# Side-chain requirements at a nanobody–thioredoxin interface

The target is a thioredoxin from Roseobacteraceae, a member of a widespread family of small thiol–disulfide exchange proteins. The site considered here comprises one face of a helix, the loop leading into it, and neighbouring loops rich in aromatic residues and proline. The binder is a nanobody (VHH) of 114 residues.

Target sequence: MVDYIDDTDFDAKVLKSDTINVVLFRATWAGSSNFAYLDLERAEKSFPQTAKAFYLDMDYSVKVPQTYSVNIYPTFLVFQNGKEVFRYPSWPAPIDILGWISDLKD

Starting nanobody sequence: QVQLQESGGGLVQAGGSLRLSCAASGSSISDLVAGWYRQAPGKQREFVAISFLERVEIAGSVKGRFTISRDNAKNTVYLQMNSLEPEDTAVYYCNVERNGVVYWGQGTQVTVSA

Computed backbone of the complex, before any changes:
């Protein structure tokens, strides 16, 4: 399940989590963001127990996008041990979300 | 700049069909992400259908009843709405996305009577 997060719970759910956390920064009325969300939802069904998926709406959360200099949507950020370890700031091309997690398993 | 004009909305009885058109001008939309969205009174705007090249995604609430298509020669995106229900009553908006910027049409009202 891809969990909704915002400025109020990002720290607890993403930064203070022991999992590899894939966070989609999206705008819900942009088609590229909606394609990205559906790709994440599909990939999440194959996530290892050590990974989780989240999404954030850039129209309603300002602080987290500013903190991480996310100024386009859709953008994927991947967090591990409280740190950003990967980002993919493109919109729809074939994307390999499971591969990002696999490359970080350690 | 892209300008969008929706048409084809109106009043229809439940079980009926409508075809919405979104005509674009200013630049070609054939290689852009395009989509249809709707907003009913008192509700948040929701995605209905999106299209990019050969890929199409339809919202679960209208899957099997609505289809999105394009006519690139006319620079136009369509929403075919079949088996309409009163719950489909909303303003329908099209948009396209170019270089991270979303361009919206003005919207067209669809009203489905019982």
């Amino acid at each position: 399940m891809v969990d909704y997060i915002d400025d109020t719970d990002f720290d607890a759910k993403v930064l203070k989590s022991d999992t590899i956390n894939v966070v989609l920064f999206r705008a819900t009325w942009a088609g590229s963001s909606n394609f990205a969300y559906l790709d994440l939802e599909r990939a999440e069904k194959s996530f290892p127990q050590t990974a989780k998926a989240f999404y954030l709406d850039m129209d309603y959360s300002v602080k987290v996008p500013q903190t991480y200099s996310v100024n386009i949507y859709p953008t994927f950020l991947v967090f591990q041990n409280g740190k950003e370890v990967f980002r993919y700031p493109s919109w729809p091309a074939p994307i390999d979300i499971l591969g990002w997690i696999s490359d970080l398993k350690d | 700049q892209v300008q969008l004009q929706e048409s084809g909305g109106g009043l229809v009885q439940a079980g009926g069909s409508l075809r919405l058109s979104c005509a674009a001008s200013g630049s070609s939309i054939s290689d852009l992400v395009a989509g249809w969205y709707r907003q009913a009174p008192g509700k948040q705007r929701e995605f209905v259908a999106i299209s990019f090249l050969e890929r199409v995604e339809i919202a679960g609430s209208v899957k099997g009843r609505f289809t999105i298509s394009r006519d690139n020669a006319k620079n136009t995106v369509y929403l075919q709405m079949n088996s309409l229900e009163p719950e489909d009553t909303a303003v329908y908006y099209c948009n396209v996305e170019r270089n991270g910027v979303v361009y919206w049409g003005q919207g067209t009202q669809v009203t489905v009577s019982a």

All structures and effects described here are predictions from a structural model, plausible but unverified by experiment. Numbering is sequential along each chain and follows no antibody scheme. Each trial alters the best design so far, called the template, and is compared with it.

In the starting design, binder residues Val33 of CDR1 and Ile50, Phe52, Arg55 and Glu57 of CDR2 surround Phe35 on the target helix. CDR3 and the framework meet the preceding stretch of the target, from Trp29 to Ser32.

## The target helix and the loop before it

Predicted binding strength for the E57D variant is lower than for the template. Binder Glu57 lies against target Phe35 and Leu38 and forms a salt bridge with target Arg42, whereas aspartate keeps only the Leu38 contact. Binder Tyr37 also loses its hydrogen bond to target Asn34. Since the charge is unchanged, the shorter side chain probably lacks the reach to make use of it.

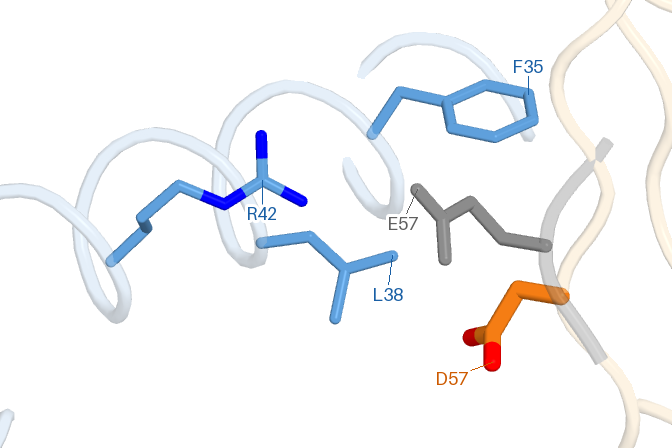
Close-up of E57D, with the old side chain in gray, the new one in orange, and target Phe35, Leu38 and Arg42 in blue. Only one of the repeated predictions is pictured each time, with dashes for its possible hydrogen bonds; some don't hold up in repeat predictions, and the text doesn't count them.

After V33H, the binder is expected to show about the same affinity as the template. Valine touches target Gly31 and Phe35, and the larger histidine extends to Ser32 and Trp91 as well. However, binder Tyr37 loses its hydrogen bond to the backbone of target Gly31, which may offset the added packing.

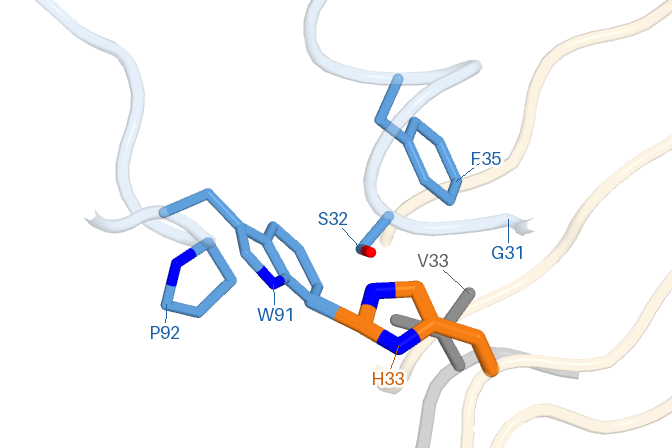
Close-up of V33H with target Gly31, Ser32, Phe35, Trp91 and Pro92.

Engineered into the template, N95D roughly preserves predicted binding. The asparagine in CDR3 hydrogen-bonds to the backbone of target Trp29, while aspartate, which lacks the amide donor, only grazes that residue. This bond apparently contributes little on balance.

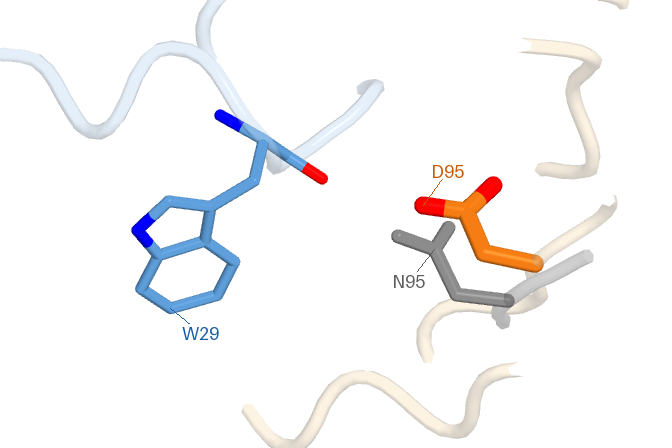
Close-up of N95D with target Trp29.

## Around target Phe35

When R55K is put into the binder, computed affinity falls. Binder Arg55 rests on target Phe35 and pairs with target Asp39, despite the nearby positive charge of target Arg42. The lysine variant cannot be placed reliably, so its contacts are unknown. In this template, positive charge alone seems not to replace the longer reach and broad guanidinium group of arginine.

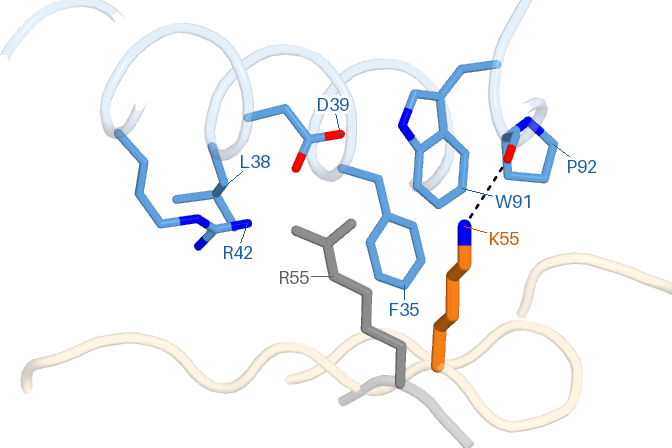
Close-up of R55K with target Phe35, Leu38, Asp39, Arg42, Trp91 and Pro92.

The predicted effect of E57T/G100P on binding is strongly unfavorable. Threonine cannot reproduce the glutamate's salt bridge to target Arg42, and proline restricts the CDR3 backbone where glycine had only brushed target Tyr73. Either could be costly, but the modelled complex is too uncertain to interpret, and neither substitution is tested alone.

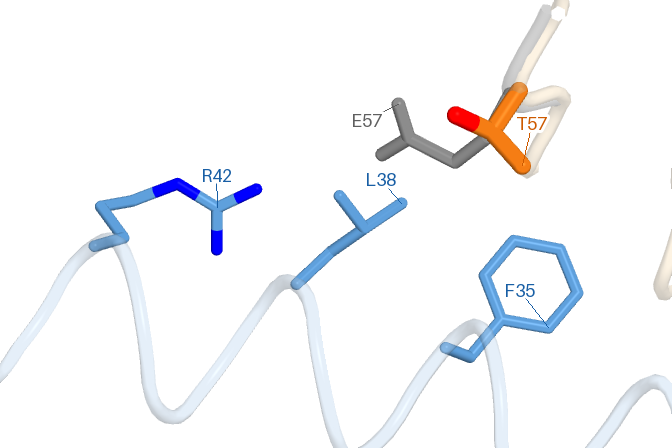
Close-up of E57T with target Phe35, Leu38 and Arg42.

Binding of the V33L/F52L variant seems weaker in the model than that of the template. Binder Val33 originally meets target Gly31 and Phe35, while binder Phe52 sits among target Phe35, Trp91 and Pro92. No dependable arrangement emerges for the leucines. Both positions remain hydrophobic, which suggests that shape or aromatic character matters at one or both.

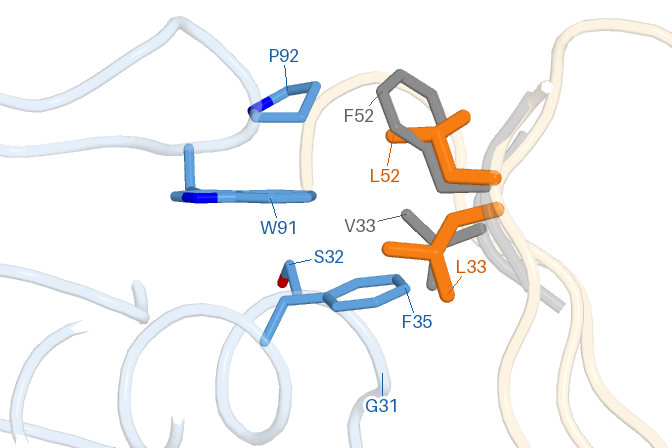
Close-up of V33L/F52L with target Gly31, Ser32, Phe35, Trp91 and Pro92.

After S51R, predicted affinity is on a par with the template. Serine and arginine alike make only marginal contact with target Phe35. Although this binder position lies between interface residues, its side chain probably points away from the target, leaving room for bulk and charge.

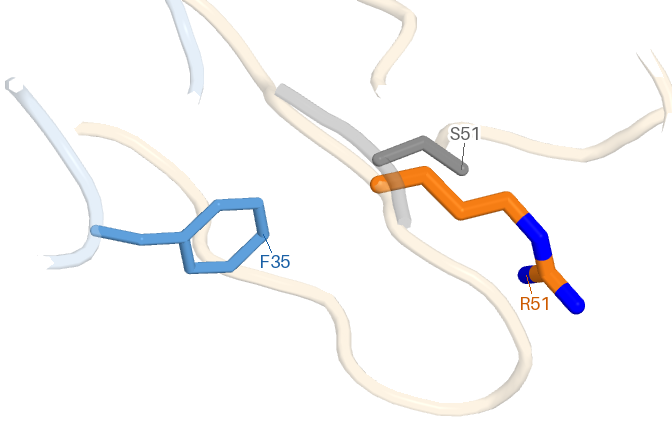
Close-up of S51R with target Phe35.

## The flanks of the site

Introduced together, E57N/G100H leave modelled binding about unchanged. Binder Asn57 gives up target Phe35 and the salt bridge to Arg42, but retains Leu38 and hydrogen-bonds to Asn34. Binder His100 reaches target Ile72, which glycine did not. Elsewhere, binder Ile50 gains contact with target Gly31, and binder Glu97 packs against target Ala30 and Gly31, while binder Tyr37 loses its bond to target Asn34 and binder Val102 leaves target Ala30. The salt bridge thus appears dispensable in this combination, although the source of any compensation cannot be isolated.

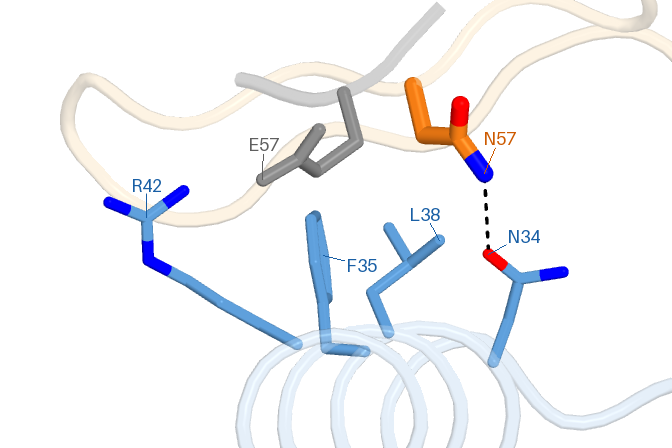
Close-up of E57N with target Asn34, Phe35, Leu38 and Arg42.

When G100A is introduced, computed affinity holds. The glancing contact of glycine with target Tyr73 becomes a hydrogen bond from the alanine backbone. A methyl group is evidently tolerated, but it may bury too little surface to matter.

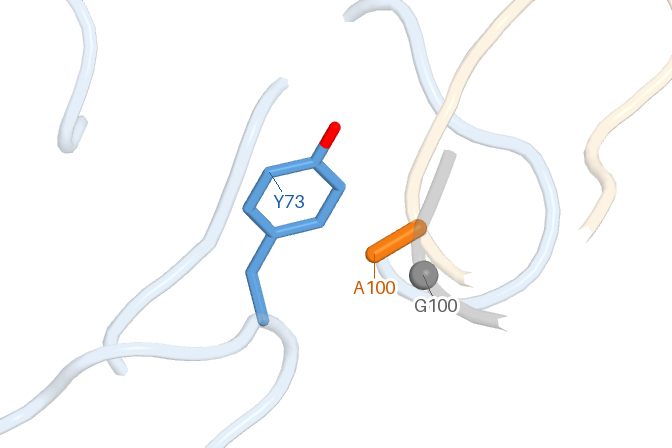
Close-up of G100A with target Tyr73.

## CDR2 against the helix

The modelled effect of R55M on binding is highly unfavorable. Methionine offers a long, flexible chain that could in principle cover target Phe35, but it cannot replace the arginine's ion pair with target Asp39. Leaving that carboxylate beside a nonpolar group may be costly, though there is no trustworthy structure to confirm this.

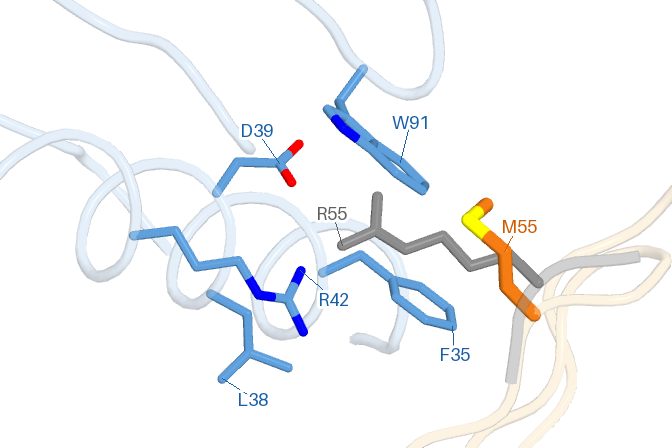
Close-up of R55M with target Phe35, Leu38, Asp39, Arg42 and Trp91.

Predicted binding strength for the R55N variant is lower than for the template. Asparagine is short and neutral, and probably reproduces neither the arginine's packing against target Phe35 nor its pairing with Asp39. Its polarity might explain why the loss is smaller than with methionine, but its placement is likewise unresolved.

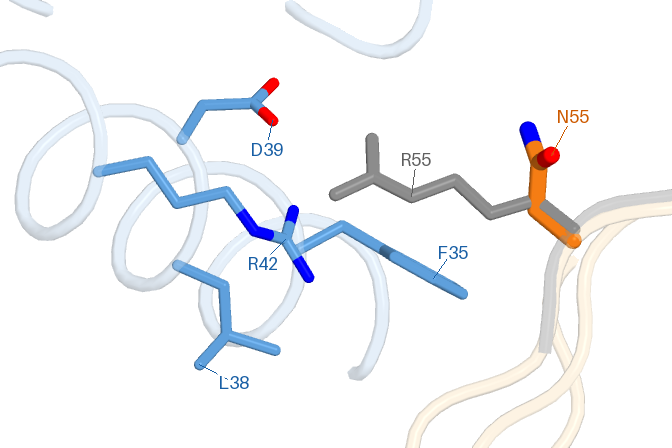
Close-up of R55N with target Phe35, Leu38, Asp39 and Arg42.

After F52E/N95S, the binder is expected to show a large loss in affinity. A carboxylate replaces the ring that lay among target Phe35, Trp91 and Pro92, and serine shortens the side chain that bonded to the backbone of target Trp29. The new contacts cannot be assigned. Because N95D loses that bond without evident cost, charge in the hydrophobic patch is the likelier cause, although this trial does not separate the substitutions.

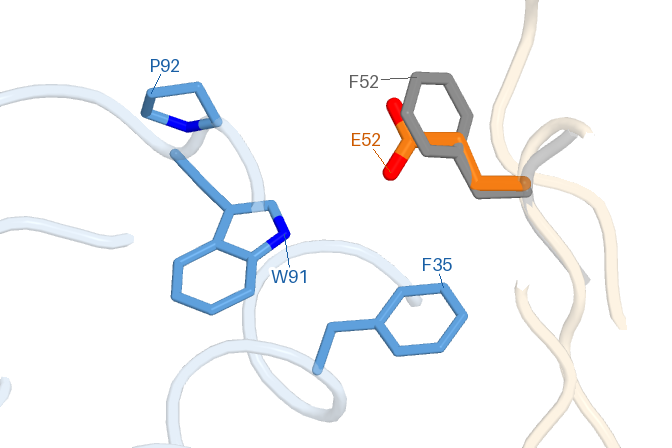
Close-up of F52E with target Phe35, Trp91 and Pro92.

Engineered into the template, I50V loosens predicted binding. Isoleucine fits against target Asn34 and Phe35, whereas the valine variant yields no well-defined complex. The residues differ by a single methylene group, which suggests that close filling of the space beside the helix matters.

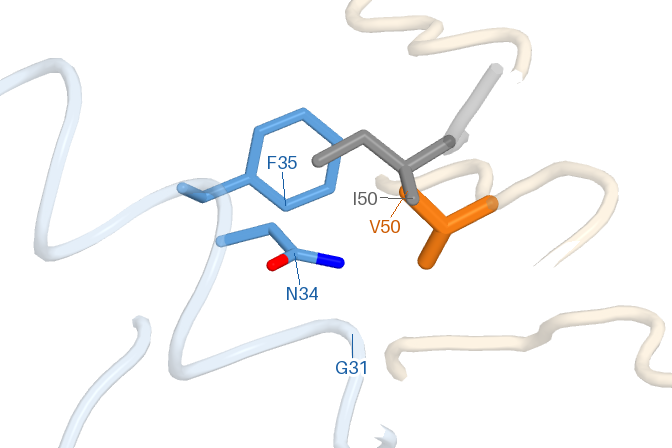
Close-up of I50V with target Gly31, Asn34 and Phe35.

## CDR2 and CDR3 across the site

When R55N/E97H is put into the template, which is still the starting design, computed affinity falls steeply. Binder Glu97 hydrogen-bonds to the backbone of target Gly31 and Ser32 and to the Ser32 hydroxyl, at the start of the helix, where exposed amides generally suit a carboxylate. Histidine would imitate this poorly, and Asn55 cannot form the salt bridge to target Asp39. The variant's geometry is uncertain, but the loss exceeds that of R55N alone, implying an added cost from E97H.

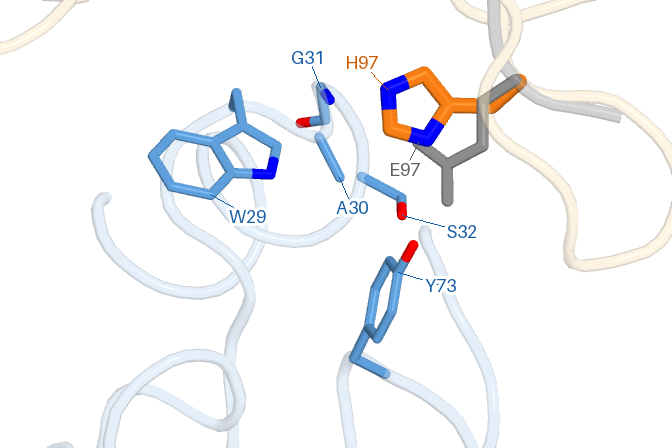
Close-up of E97H, with the variant laid onto the earlier design's pose, beside target Trp29, Ala30, Gly31, Ser32 and Tyr73.

The predicted effect of S51G/G100N on binding is favorable, and this variant becomes the template. Binder Gly51, like the serine before it, scarcely meets target Phe35. Binder Asn100, by contrast, turns a marginal contact into packing against target Ile72 and Tyr73, with hydrogen bonds from its own backbone to Tyr73 and to the backbone of that residue. In the framework, Arg45 gains contact with target Trp29, while Tyr37 loses its bond to the backbone of target Gly31. The contacts point to position 100, but a contribution from the more flexible Gly51 cannot be excluded.

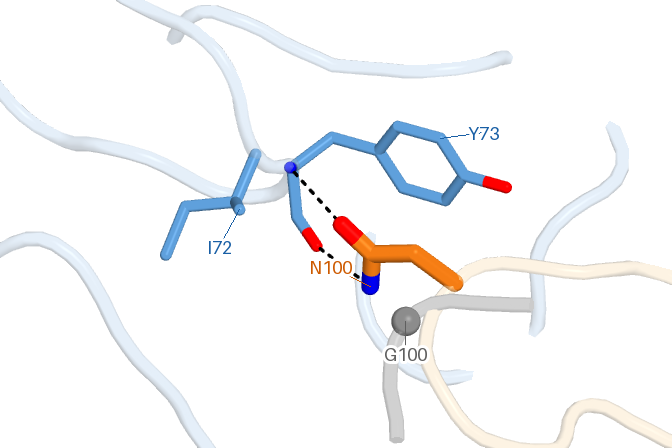
Close-up of G100N with target Ile72 and Tyr73.

Modelled binding strength for R55K, now made in the S51G/G100N background, seems level with the template. Lysine keeps the contact with target Phe35 and adds Trp91, losing both the salt bridge to target Asp39 and the proximity to the like-charged Arg42. These changes may cancel. The same substitution is unfavorable in the starting design, so its effect appears to depend on context, perhaps because a better-anchored CDR3 lessens reliance on binder Arg55.

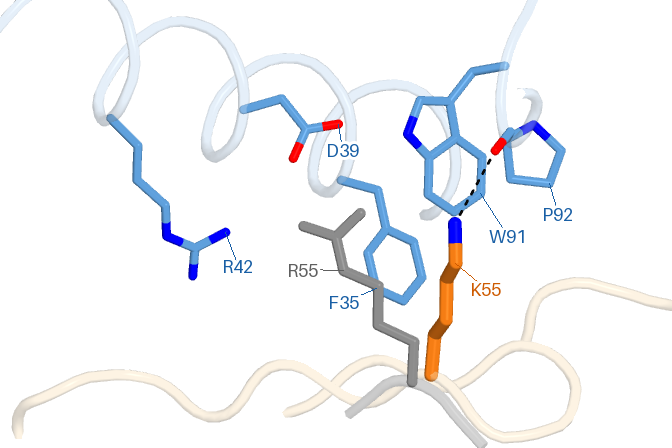
Close-up of R55K with target Phe35, Asp39, Arg42, Trp91 and Pro92.

After N100Y, the binder shows a predicted gain in affinity over the template, and the substitution is retained. Tyrosine gives up the asparagine's hydrogen bonds with target Tyr73 but still lies against Ile72 and Tyr73, extends to target Pro74 and Trp91, and hydrogen-bonds to the backbone of target Ser90. Binder Val33 gains contact with target Trp91 and Pro92, binder Tyr37 recovers its bond to target Gly31, and binder Arg45 leaves target Trp29. A large ring with a polar tip probably suits this largely nonpolar surface because it bridges the neighbouring loops, which the smaller alanine, histidine and asparagine do not.

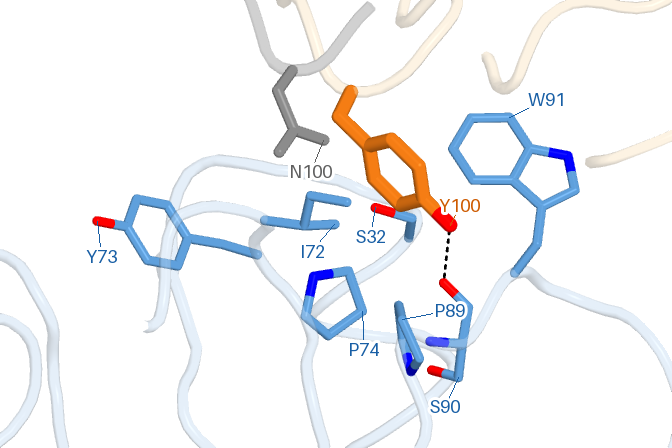
Close-up of N100Y with target Ser32, Ile72, Tyr73, Pro74, Pro89, Ser90 and Trp91.

## The assembled interface

The best design overall carries S51G/G100Y relative to the start. Its predicted binding is far better than that of the starting design, and its interface is modelled with moderate confidence.

Final nanobody sequence: QVQLQESGGGLVQAGGSLRLSCAASGSSISDLVAGWYRQAPGKQREFVAIGFLERVEIAGSVKGRFTISRDNAKNTVYLQMNSLEPEDTAVYYCNVERNYVVYWGQGTQVTVSA

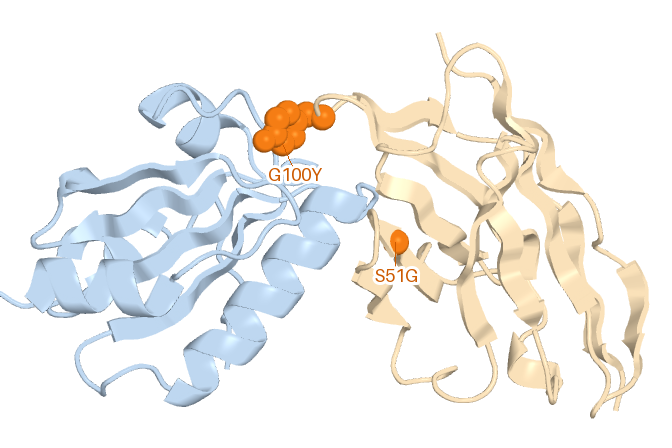
The whole final complex, with the target in pale blue, the binder in pale orange, and the S51G/G100Y substitutions as orange spheres.

## What this target wants from a binder

The predictions favor a closely fitted hydrophobic centre, with binder Val33, Ile50 and Phe52 around target Phe35, and Val33 and Phe52 also covering target Trp91 and Pro92. Beside it, tyrosine is the best residue tried at binder position 100, where it spans the target's Ile72–Pro74 and Ser90–Trp91 segments. Binder Tyr37, Val102 and Trp104 cover target Trp29, although their importance is untested.

Around this centre, the predictions favor long, complementary charged side chains: binder Arg55 opposite target Asp39, binder Glu57 opposite target Arg42, and binder Glu97 at the start of the helix. Lysine at 55 and asparagine at 57 are tolerated only in the company of other substitutions, while His33, Arg51 and Asp95 are each accepted in the binder without gain.

The changes to avoid, on these predictions, are shortening binder Ile50, shortening Glu57 to aspartate, and placing a neutral residue at position 55. Paired substitutions also argue, less directly, against replacing binder Phe52 or Glu97 and against combining threonine at 57 with proline at 100.